# Design review: an antibody Fv against an FHA domain-containing protein

The binder covers a surface of an FHA domain-containing protein where strands, carrying both hydrophobic and charged side chains, meet loops rich in polar and acidic residues. All structures and binding outcomes here come from computation rather than experiment.

Target: MARLILKSAVFAEGDIELSEFDLPVTLGRSHRADITINDLLLSRIHAKIGLGANGGFEIIDNESTNLTIVNNQDIDRVRLKTGDCILLGDTEIFVEIDAPEIDTHEKTTRELPLLNPREPVDPQ

Starting design: VH: QVQLVQSGAEVKKPGSSVKVSCKAFGGSINNYTISWVRQAPGQGLEWMGRIIPLYGYTNYAQKFQGRVTLIADKSTNTAYMELSSLRSEDTAVYYCAGQDLKHRGRRLEIWGQGTMVTVSS VL: DIQMTQSPSSLSASVGDRVTITCRASQGINNRLAWYQQKPEKAPKSLIYAASTLQSGVPSRFSGSGSGTDFTLTISSLQPEDFATYYCQQSRRGSWTFGGGTKVEIK

Structure prediction before any mutation:
């Protein structure tokens, strides 16, 4: 099972790990957002992370005032990948996607539908 | 307070590469975003890109994409900027500059002393 | 990329004068603007960030204002040590850009 790991200097409790079962989640300045970010340049509900039609993680701008930026691009909706930088206001959030390597059910050589999620990254 | 100390001046031939170092003292480079900024003689400042060692993230100005590589070595607490396919127009002072990841307000807080790179035949 | 147009390119002023330097962004950058001072043969020094927030240790005669596309650095009473070149810098997205600089010369 794939895990989305969000990393930021503003996450006082450490990295945020999400699976598909946690989605959708909202990010924003308000305590009503699932992930609250104390940044005055964010909208109260600024962006949302969910599953895309093809099963990947995506981020969606929620009609924010200062827009959602991924890898230096203003976006409406984009699929996330390891190494992406999300910028909301002044806050940078770095993306790692931790997936079991095995996805074999569509290739002619695929034989192992293995869905073992990897352990969360050790903090420190 | 962290200090950034850069490697010494270099003279290079066109077509070669240069690798400038930026060593941090008094703190870990993992706590910083490190940008590289150059200044040709008599000219203004030009942002080249940045690296965030803690997250392994690099971002390059489009003008330098494909020619610049930013590297961090945590074991030596040193950032590097490598610029390839040098031309005479690359003659400049190259600065590294940093910001603590926990500081709000995006800016370049601390600066290295600069490294002169001269590209001539 | 977002271009920053800085004016004037140079100016001369006397000690005690009020000096104003402007910066215009090619598109809106909210308050994502910093100002730097650079003296000859020295690295730049951070003065102001977030358009108007003074960096620690910077004298209160320096101030910044503006948001959106139009920004101003003001030196309320010019001092001899303020002879320098001043740069604005936008940080709206991941790619940053500097203005062309303003050289301030003391008469």
């Amino acid at each position: 099972m794939a895990r989305l790991i969000l990393k930021s200097a503003v996450f006082a409790e450490g990295d945020i790990e999400l699976s598909e079962f946690d989605l959708p989640v909202t990010l924003g300045r308000s305590h009503r957002a699932d992930i609250t970010i104390n940044d005055l340049l964010l909208s109260r509900i600024h962006a949302k992370i969910g599953l895309g039609a093809n099963g990947g993680f995506e981020i969606i701008d929620n009609e924010s005032t200062n827009l959602t930026i991924v890898n230096n691009q203003d976006i409406d909706r984009v699929r996330l990948k390891t190494g992406d930088c999300i910028l909301l206001g002044d806050t940078e959030i770095f993306v790692e996607i931790d997936a079991p390597e095995i996805d074999t059910h569509e290739k002619t050589t695929r034989e192992l539908p293995l869905l073992n999620p990897r352990e969360p990254v050790d903090p420190q | 307070q962290v200090q950034l100390v850069q490697s010494g001046a270099e003279v290079k031939k066109p077509g070669s590469s240069v690798k400038v170092s930026c060593k941090a003292f008094g703190g870990s480079i993992n706590n910083y975003t490190i940008s590289w900024v150059r200044q040709a003689p008599g000219q203004g400042l030009e942002w080249m890109g940045r690296i965030i060692p803690l997250y392994g993230y690099t971002n390059y100005a489009q003008k330098f994409q494909g020619r610049v590589t930013l590297i961090a070595d945590k074991s030596t607490n040193t950032a590097y900027m490598e610029l390839s396919s040098l031309r005479s127009e690359d003659t400049a002072v190259y600065y590294c500059a940093g910001q603590d990841l926990k500081h709000r307000g995006r800016r370049l807080e601390i600066w290295g002393q600069g490294t002169m790179v001269t590209v001539s035949s | 990329d977002i271009q920053m147009t800085q004016s004037p390119s140079s100016l001369s002023a006397s000690v005690g004068d009020r000096v104003t330097i402007t910066c215009r962004a090619s598109q809106g950058i909210n308050n994502r603007l910093a100002w730097y001072q650079q003296k000859p043969e020295k690295a730049p020094k951070s003065l102001i960030y977030a358009a108007s927030t003074l960096q620690s240790g910077v004298p209160s005669r320096f101030s910044g204002s503006g948001s959106g596309t139009d920004f101003t650095l003001t030196i309320s009473s010019l001092q001899p040590e303020d002879f320098a070149t001043y740069y604005c810098q936008q940080s709206r997205r991941g790619s940053w850009t500097f203005g062309g600089g303003t050289k301030v010369e003391i008469k």

Numbering is sequential along each chain, not by an antibody scheme. Binder residues are marked heavy or light, and all others belong to the target.

At the start, heavy I52, Y55 and Y57 in CDR-H2 gather around target F94. Heavy R50 and R106 form salt bridges with target E92, heavy R104 with D39, light R32 with D90, and light R92 and R93 with D74. Each variant is made from, and compared with, the best design so far, called the working design.

## 1. Heavy R106K and light R92Y

With heavy R106K and light R92Y in place, predicted binding is weaker than for the starting design. The lysine trades the arginine's salt bridge with E92 for one with D90 and loses contact with L87. The tyrosine rests against I69 but gives up a salt bridge with D74 and a hydrogen bond to the N66 backbone. Either mutation could be responsible, and neither is kept.

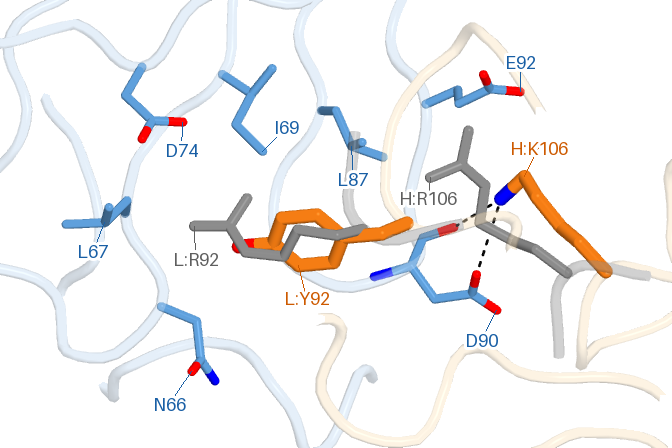
Heavy R106K and light R92Y near target D74, D90 and E92, with old side chains gray, new ones orange and target residues blue. In every panel, a dashed line is a polar contact in that particular model; the discussion ignores those that don't recur across predictions.

## 2. Light R93D

The light R93D variant is predicted to bind more strongly than the starting design. This CDR-L3 position still touches I69 but loses its contact with N72 and its salt bridge with D74, and light S95 loses a backbone hydrogen bond to N72. These losses do not explain the gain, though less crowding of positive charge beside light R92 may help. The variant becomes the working design.

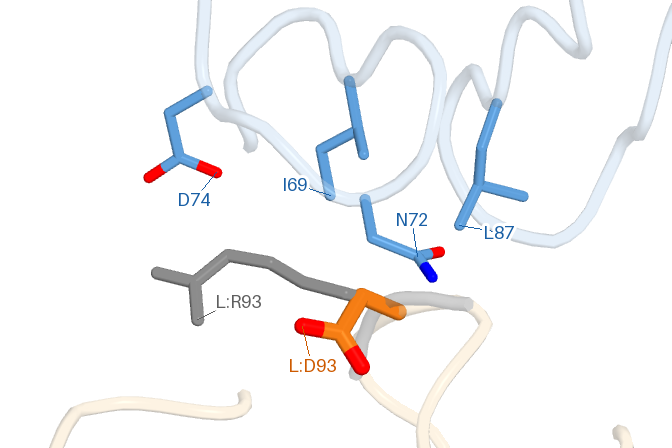
Light R93D with target I69, N72, D74 and L87.

## 3. Light R32Y and light G94I

In the variant with light R32Y and G94I, modelled recognition of the target is better. Light R32, by now touching only L41, gives way to a tyrosine that lies against L87 and G89 and hydrogen-bonds to the G89 backbone. Light I94 keeps the glycine's backbone bond to N72 and adds packing against N72 and C85.

The binder shifts, bringing heavy L101 and K102 onto target A9 and letting heavy Y55 bond to the S8 backbone. It loses the contact of heavy Y57 with C85, the bond from heavy N59 to N72 and the salt bridge from heavy R104 to D39. Covering hydrophobic strand residues plausibly outweighs these losses, though the credit cannot be divided. Both mutations carry forward.

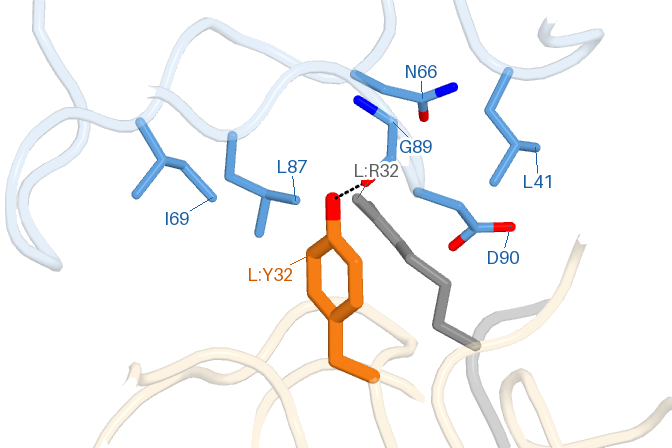
Light R32Y with target L41, L87, G89 and D90.

## 4. Heavy I52F and heavy L101M

The binder bearing heavy I52F and L101M is expected to stick far worse than the working design. The phenylalanine retains contact with F94 and adds E92, the methionine stays on A9, and the pose changes. A bulky ring may fit poorly beside F94, but its effect is not isolated. Both mutations are dropped.

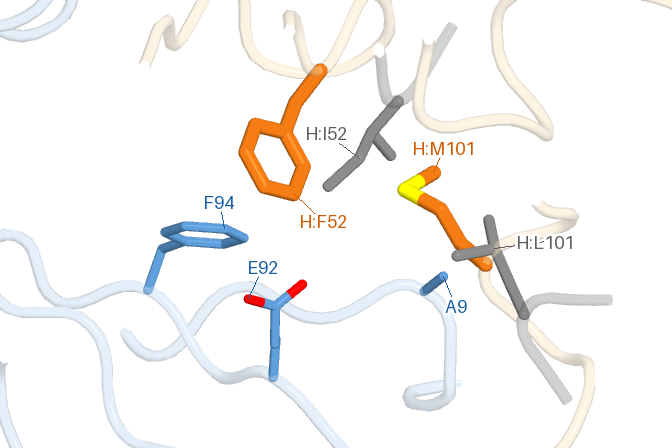
Heavy I52F and L101M with target A9, E92 and F94.

## 5. Heavy Y55H

Heavy Y55H appears highly detrimental to predicted binding. Histidine still meets K7, S8 and F94, but the tyrosine's hydrogen bonds to the S8 and A9 backbone disappear as the binder moves. The shorter side chain probably cannot reach that backbone while keeping its packing. Tyrosine stays.

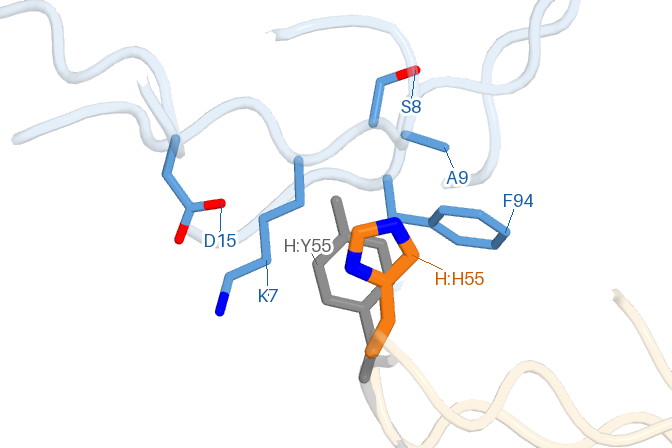
Heavy Y55H with target K7, S8, A9 and F94.

## 6. Heavy Y57F

With heavy Y57F in place, computed binding is weaker than for the working design. Both rings lie against F94, although the pose shifts. Only the hydroxyl is removed, so it seems to matter, but the contacts do not show why. The mutation is not kept.

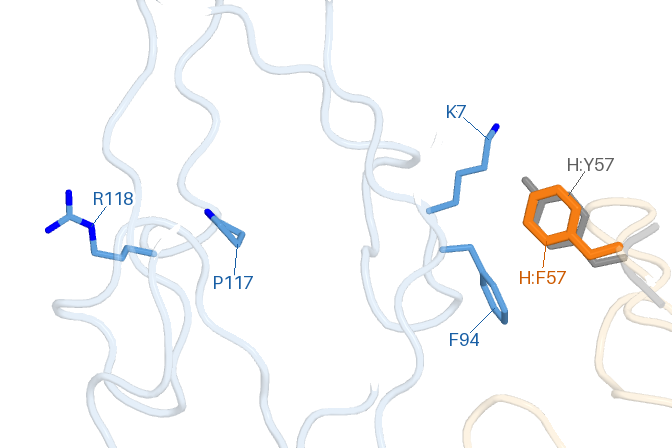
Heavy Y57F with target K7, F94, P117 and R118.

## 7. Heavy I52E

In the model, the heavy I52E variant seems to bind far less strongly than the working design. Isoleucine sits against F94, whereas the glutamate variant cannot be placed reliably on the target. Burying a charge against that ring, near acidic E92, is a likely cost. Isoleucine remains.

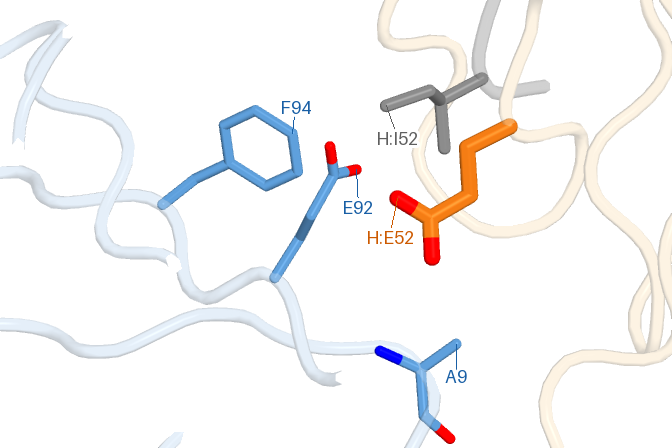
Heavy I52E with target A9, E92 and F94.

## 8. Heavy I51L

In the heavy I51L variant, predicted recognition is far poorer. Neither side chain touches the target consistently, yet the binder moves. Heavy R106 loses its packing against D90, while heavy R104 bonds to the N38 backbone and light I94 meets N71. The effect may be indirect, with isoleucine supporting the shape of CDR-H2. The mutation is dropped.

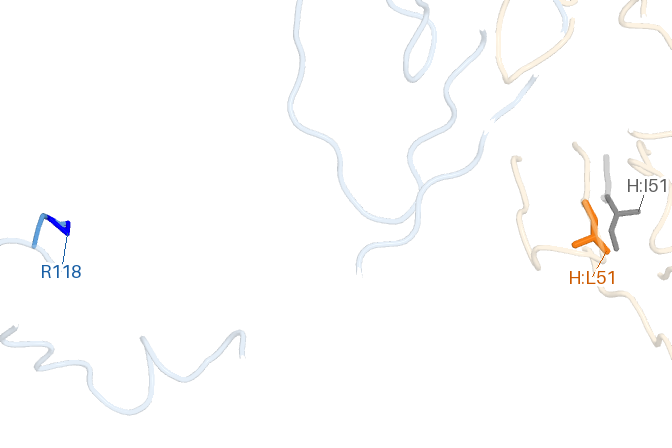
Heavy I51L with target R118.

## 9. Light D93H

The binder bearing light D93H is predicted to hold the target less well than the working design. Histidine keeps the aspartate's current contact with N72 and adds a hydrogen bond to its backbone. In the shifted pose, however, light I94 no longer rests against N72 and C85, which may cost more than the new bond returns. Aspartate stays.

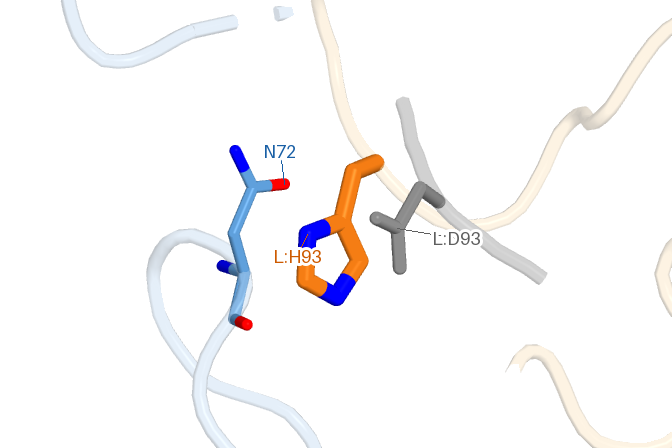
Light D93H with target N72.

## 10. Heavy N59D

Heavy N59D appears very harmful to modelled binding. Neither residue has a lasting target contact, and the altered pose adds a bond from heavy R104 to the N38 backbone. The contacts leave the large loss unexplained, and asparagine is retained.

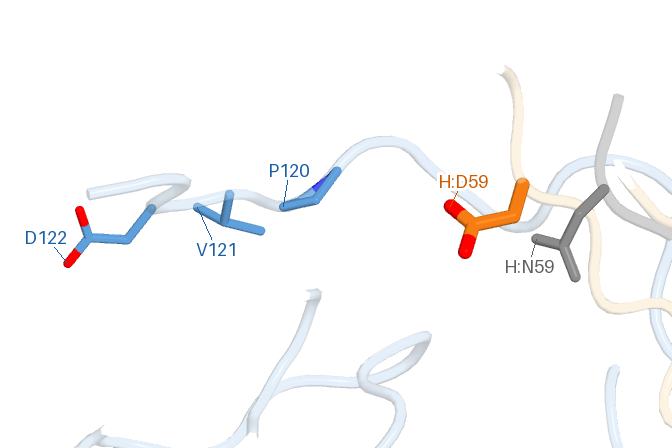
Heavy N59D with target P120, V121 and D122.

## 11. Heavy Y57I and heavy G105R

With heavy Y57I and G105R in place, expected binding is weaker than for the working design. Isoleucine preserves contact with F94, but the arginine only grazes D90, to which the glycine backbone is hydrogen-bonded in the working design. As the binder shifts, heavy R104 gains contacts with V10, D90 and the N38 backbone, and heavy K102 leaves A9. Losing either the tyrosine or the glycine's bond could account for the result. Neither mutation carries forward.

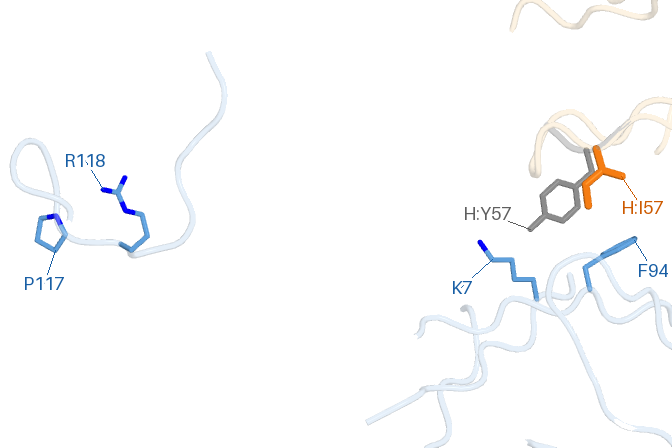
Heavy Y57I with target K7, F94, P117 and R118.

## 12. Light R92D

The light R92D variant is computed to bind far less strongly than the working design. The arginine lies against I69, bonds to the N72 backbone and pairs with D74. With aspartate, no dependable bound arrangement emerges. A short acidic side chain would presumably forfeit that reach and repel D74, and arginine stays.

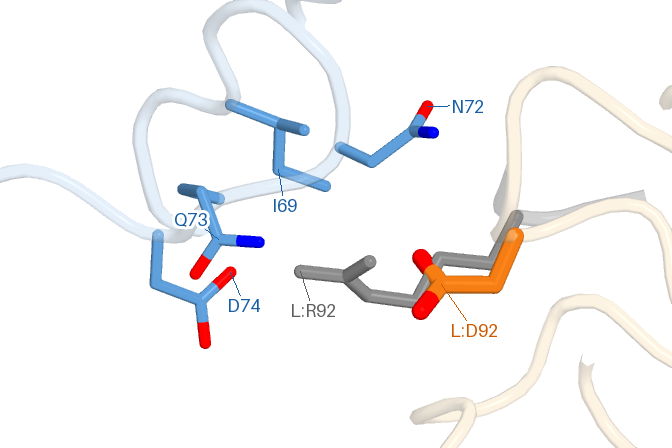
Light R92D laid onto the earlier design's pose, with target I69, N72, Q73 and D74.

## 13. Light N30K

In the light N30K variant, predicted recognition is about the same as for the working design. Asparagine only brushes N66, while lysine, in a shifted pose, meets L67 and forms a salt bridge with D74. The new ion pair may only repay the cost of shedding water. The mutation is not adopted.

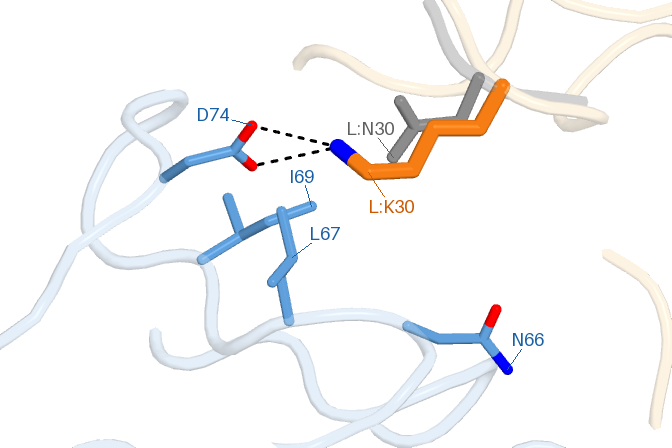
Light N30K with target N66, L67, I69 and D74.

## 14. Heavy R104Q

The binder bearing heavy R104Q is predicted to stick better than the working design. At this stage the CDR-H3 arginine makes only glancing contact with L41 and D90. Glutamine hydrogen-bonds to D39, D90 and the L40 backbone, and nestles against D39 and L40. A shorter, neutral amide that both donates and accepts hydrogen bonds seems to fit these loops better, despite their acidity.

The pose also adjusts. Heavy Y55 gains a hydrogen bond to D15 but loses F94 and its bond to the A9 backbone, heavy Y57 reaches K7, and heavy K102 leaves A9. The mutation joins the working design.

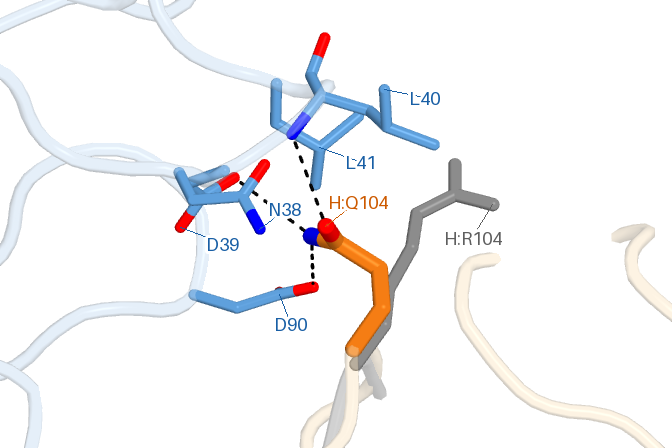
Heavy R104Q with target D39, L40, L41 and D90.

## 15. Heavy Y55H and heavy R106Q

Together, heavy Y55H and R106Q appear severely detrimental to predicted binding. The variant has no trustworthy placement, so its contacts are unknown. It removes a tyrosine bonded to D15 and the S8 backbone, and an arginine that lies across L87 and D90 and pairs with E92. Heavy Y55H is damaging alone in variant 5, so the glutamine's share is uncertain. Both are dropped.

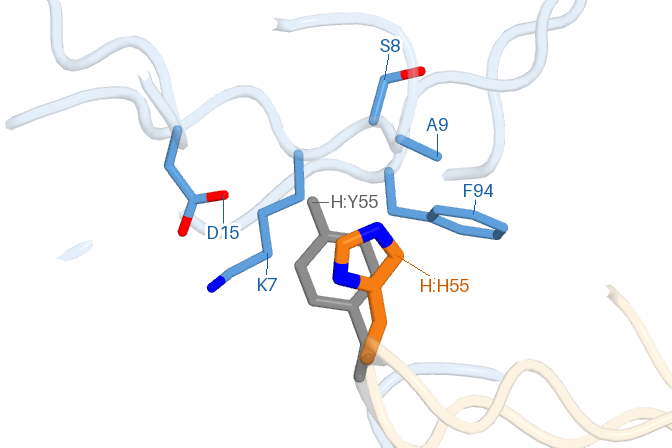
Heavy Y55H laid onto the earlier design's pose, with target K7, S8, A9, D15 and F94.

## 16. Heavy L101V

With heavy L101V in place, computed binding is about the same as for the working design. Valine touches A9 as leucine does, despite a change in pose, which suggests that either aliphatic side chain can serve this small contact. Leucine is retained.

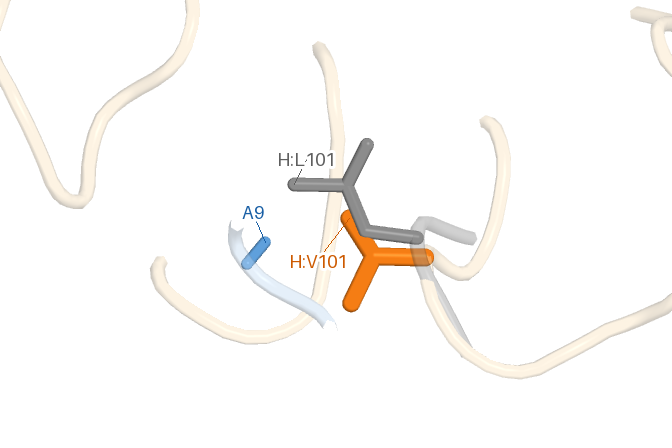
Heavy L101V with target A9.

## The final design

The best design is variant 14, which carries light R32Y, R93D and G94I together with heavy R104Q. Its predicted binding is far better than that of the start, and its interface is modelled with confidence.

Final design: VH: QVQLVQSGAEVKKPGSSVKVSCKAFGGSINNYTISWVRQAPGQGLEWMGRIIPLYGYTNYAQKFQGRVTLIADKSTNTAYMELSSLRSEDTAVYYCAGQDLKHQGRRLEIWGQGTMVTVSS VL: DIQMTQSPSSLSASVGDRVTITCRASQGINNYLAWYQQKPEKAPKSLIYAASTLQSGVPSRFSGSGSGTDFTLTISSLQPEDFATYYCQQSRDISWTFGGGTKVEIK

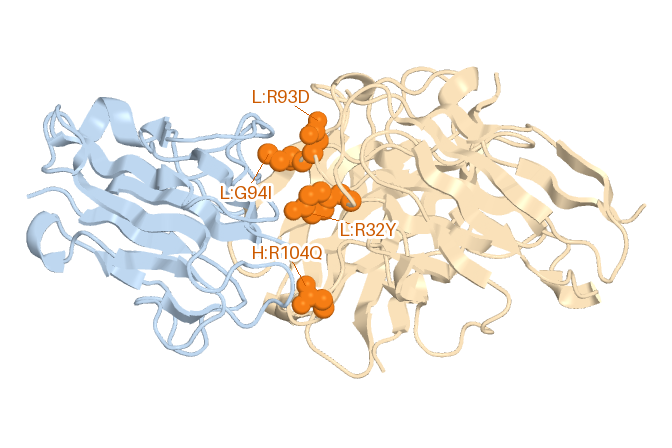
The whole final complex, with the target pale blue, the binder pale orange and side chains that differ from the start as orange spheres.

## What this target wants from a binder

Around target F94, K7 and S8, the predictions favor isoleucine at heavy 52 and tyrosines at heavy 55 and 57. Over C85, L87 and G89, they favor the aromatic light Y32 and aliphatic light I94, tested only as a pair.

At the acidic residues, they favor well-placed arginines: light R92 at D74 and heavy R106 at E92, although the latter is never varied alone. Heavy R50 also pairs with E92 and is untested. More positive charge is not automatically better, since glutamine is preferred at heavy 104, between D39 and D90, and aspartate at light 93. Heavy G105 supplies a backbone bond to D90. Light 30 tolerates lysine, and heavy 101 tolerates valine.

The predictions argue against acidic residues at heavy 52, heavy 59 and light 92, against histidine at heavy 55 or light 93, and against removing the heavy Y57 hydroxyl. Extra bulk at heavy 52 is suspect. They also favor keeping heavy I51 and N59, where small changes sharply weaken modelled binding even though neither residue holds a persistent contact with the target.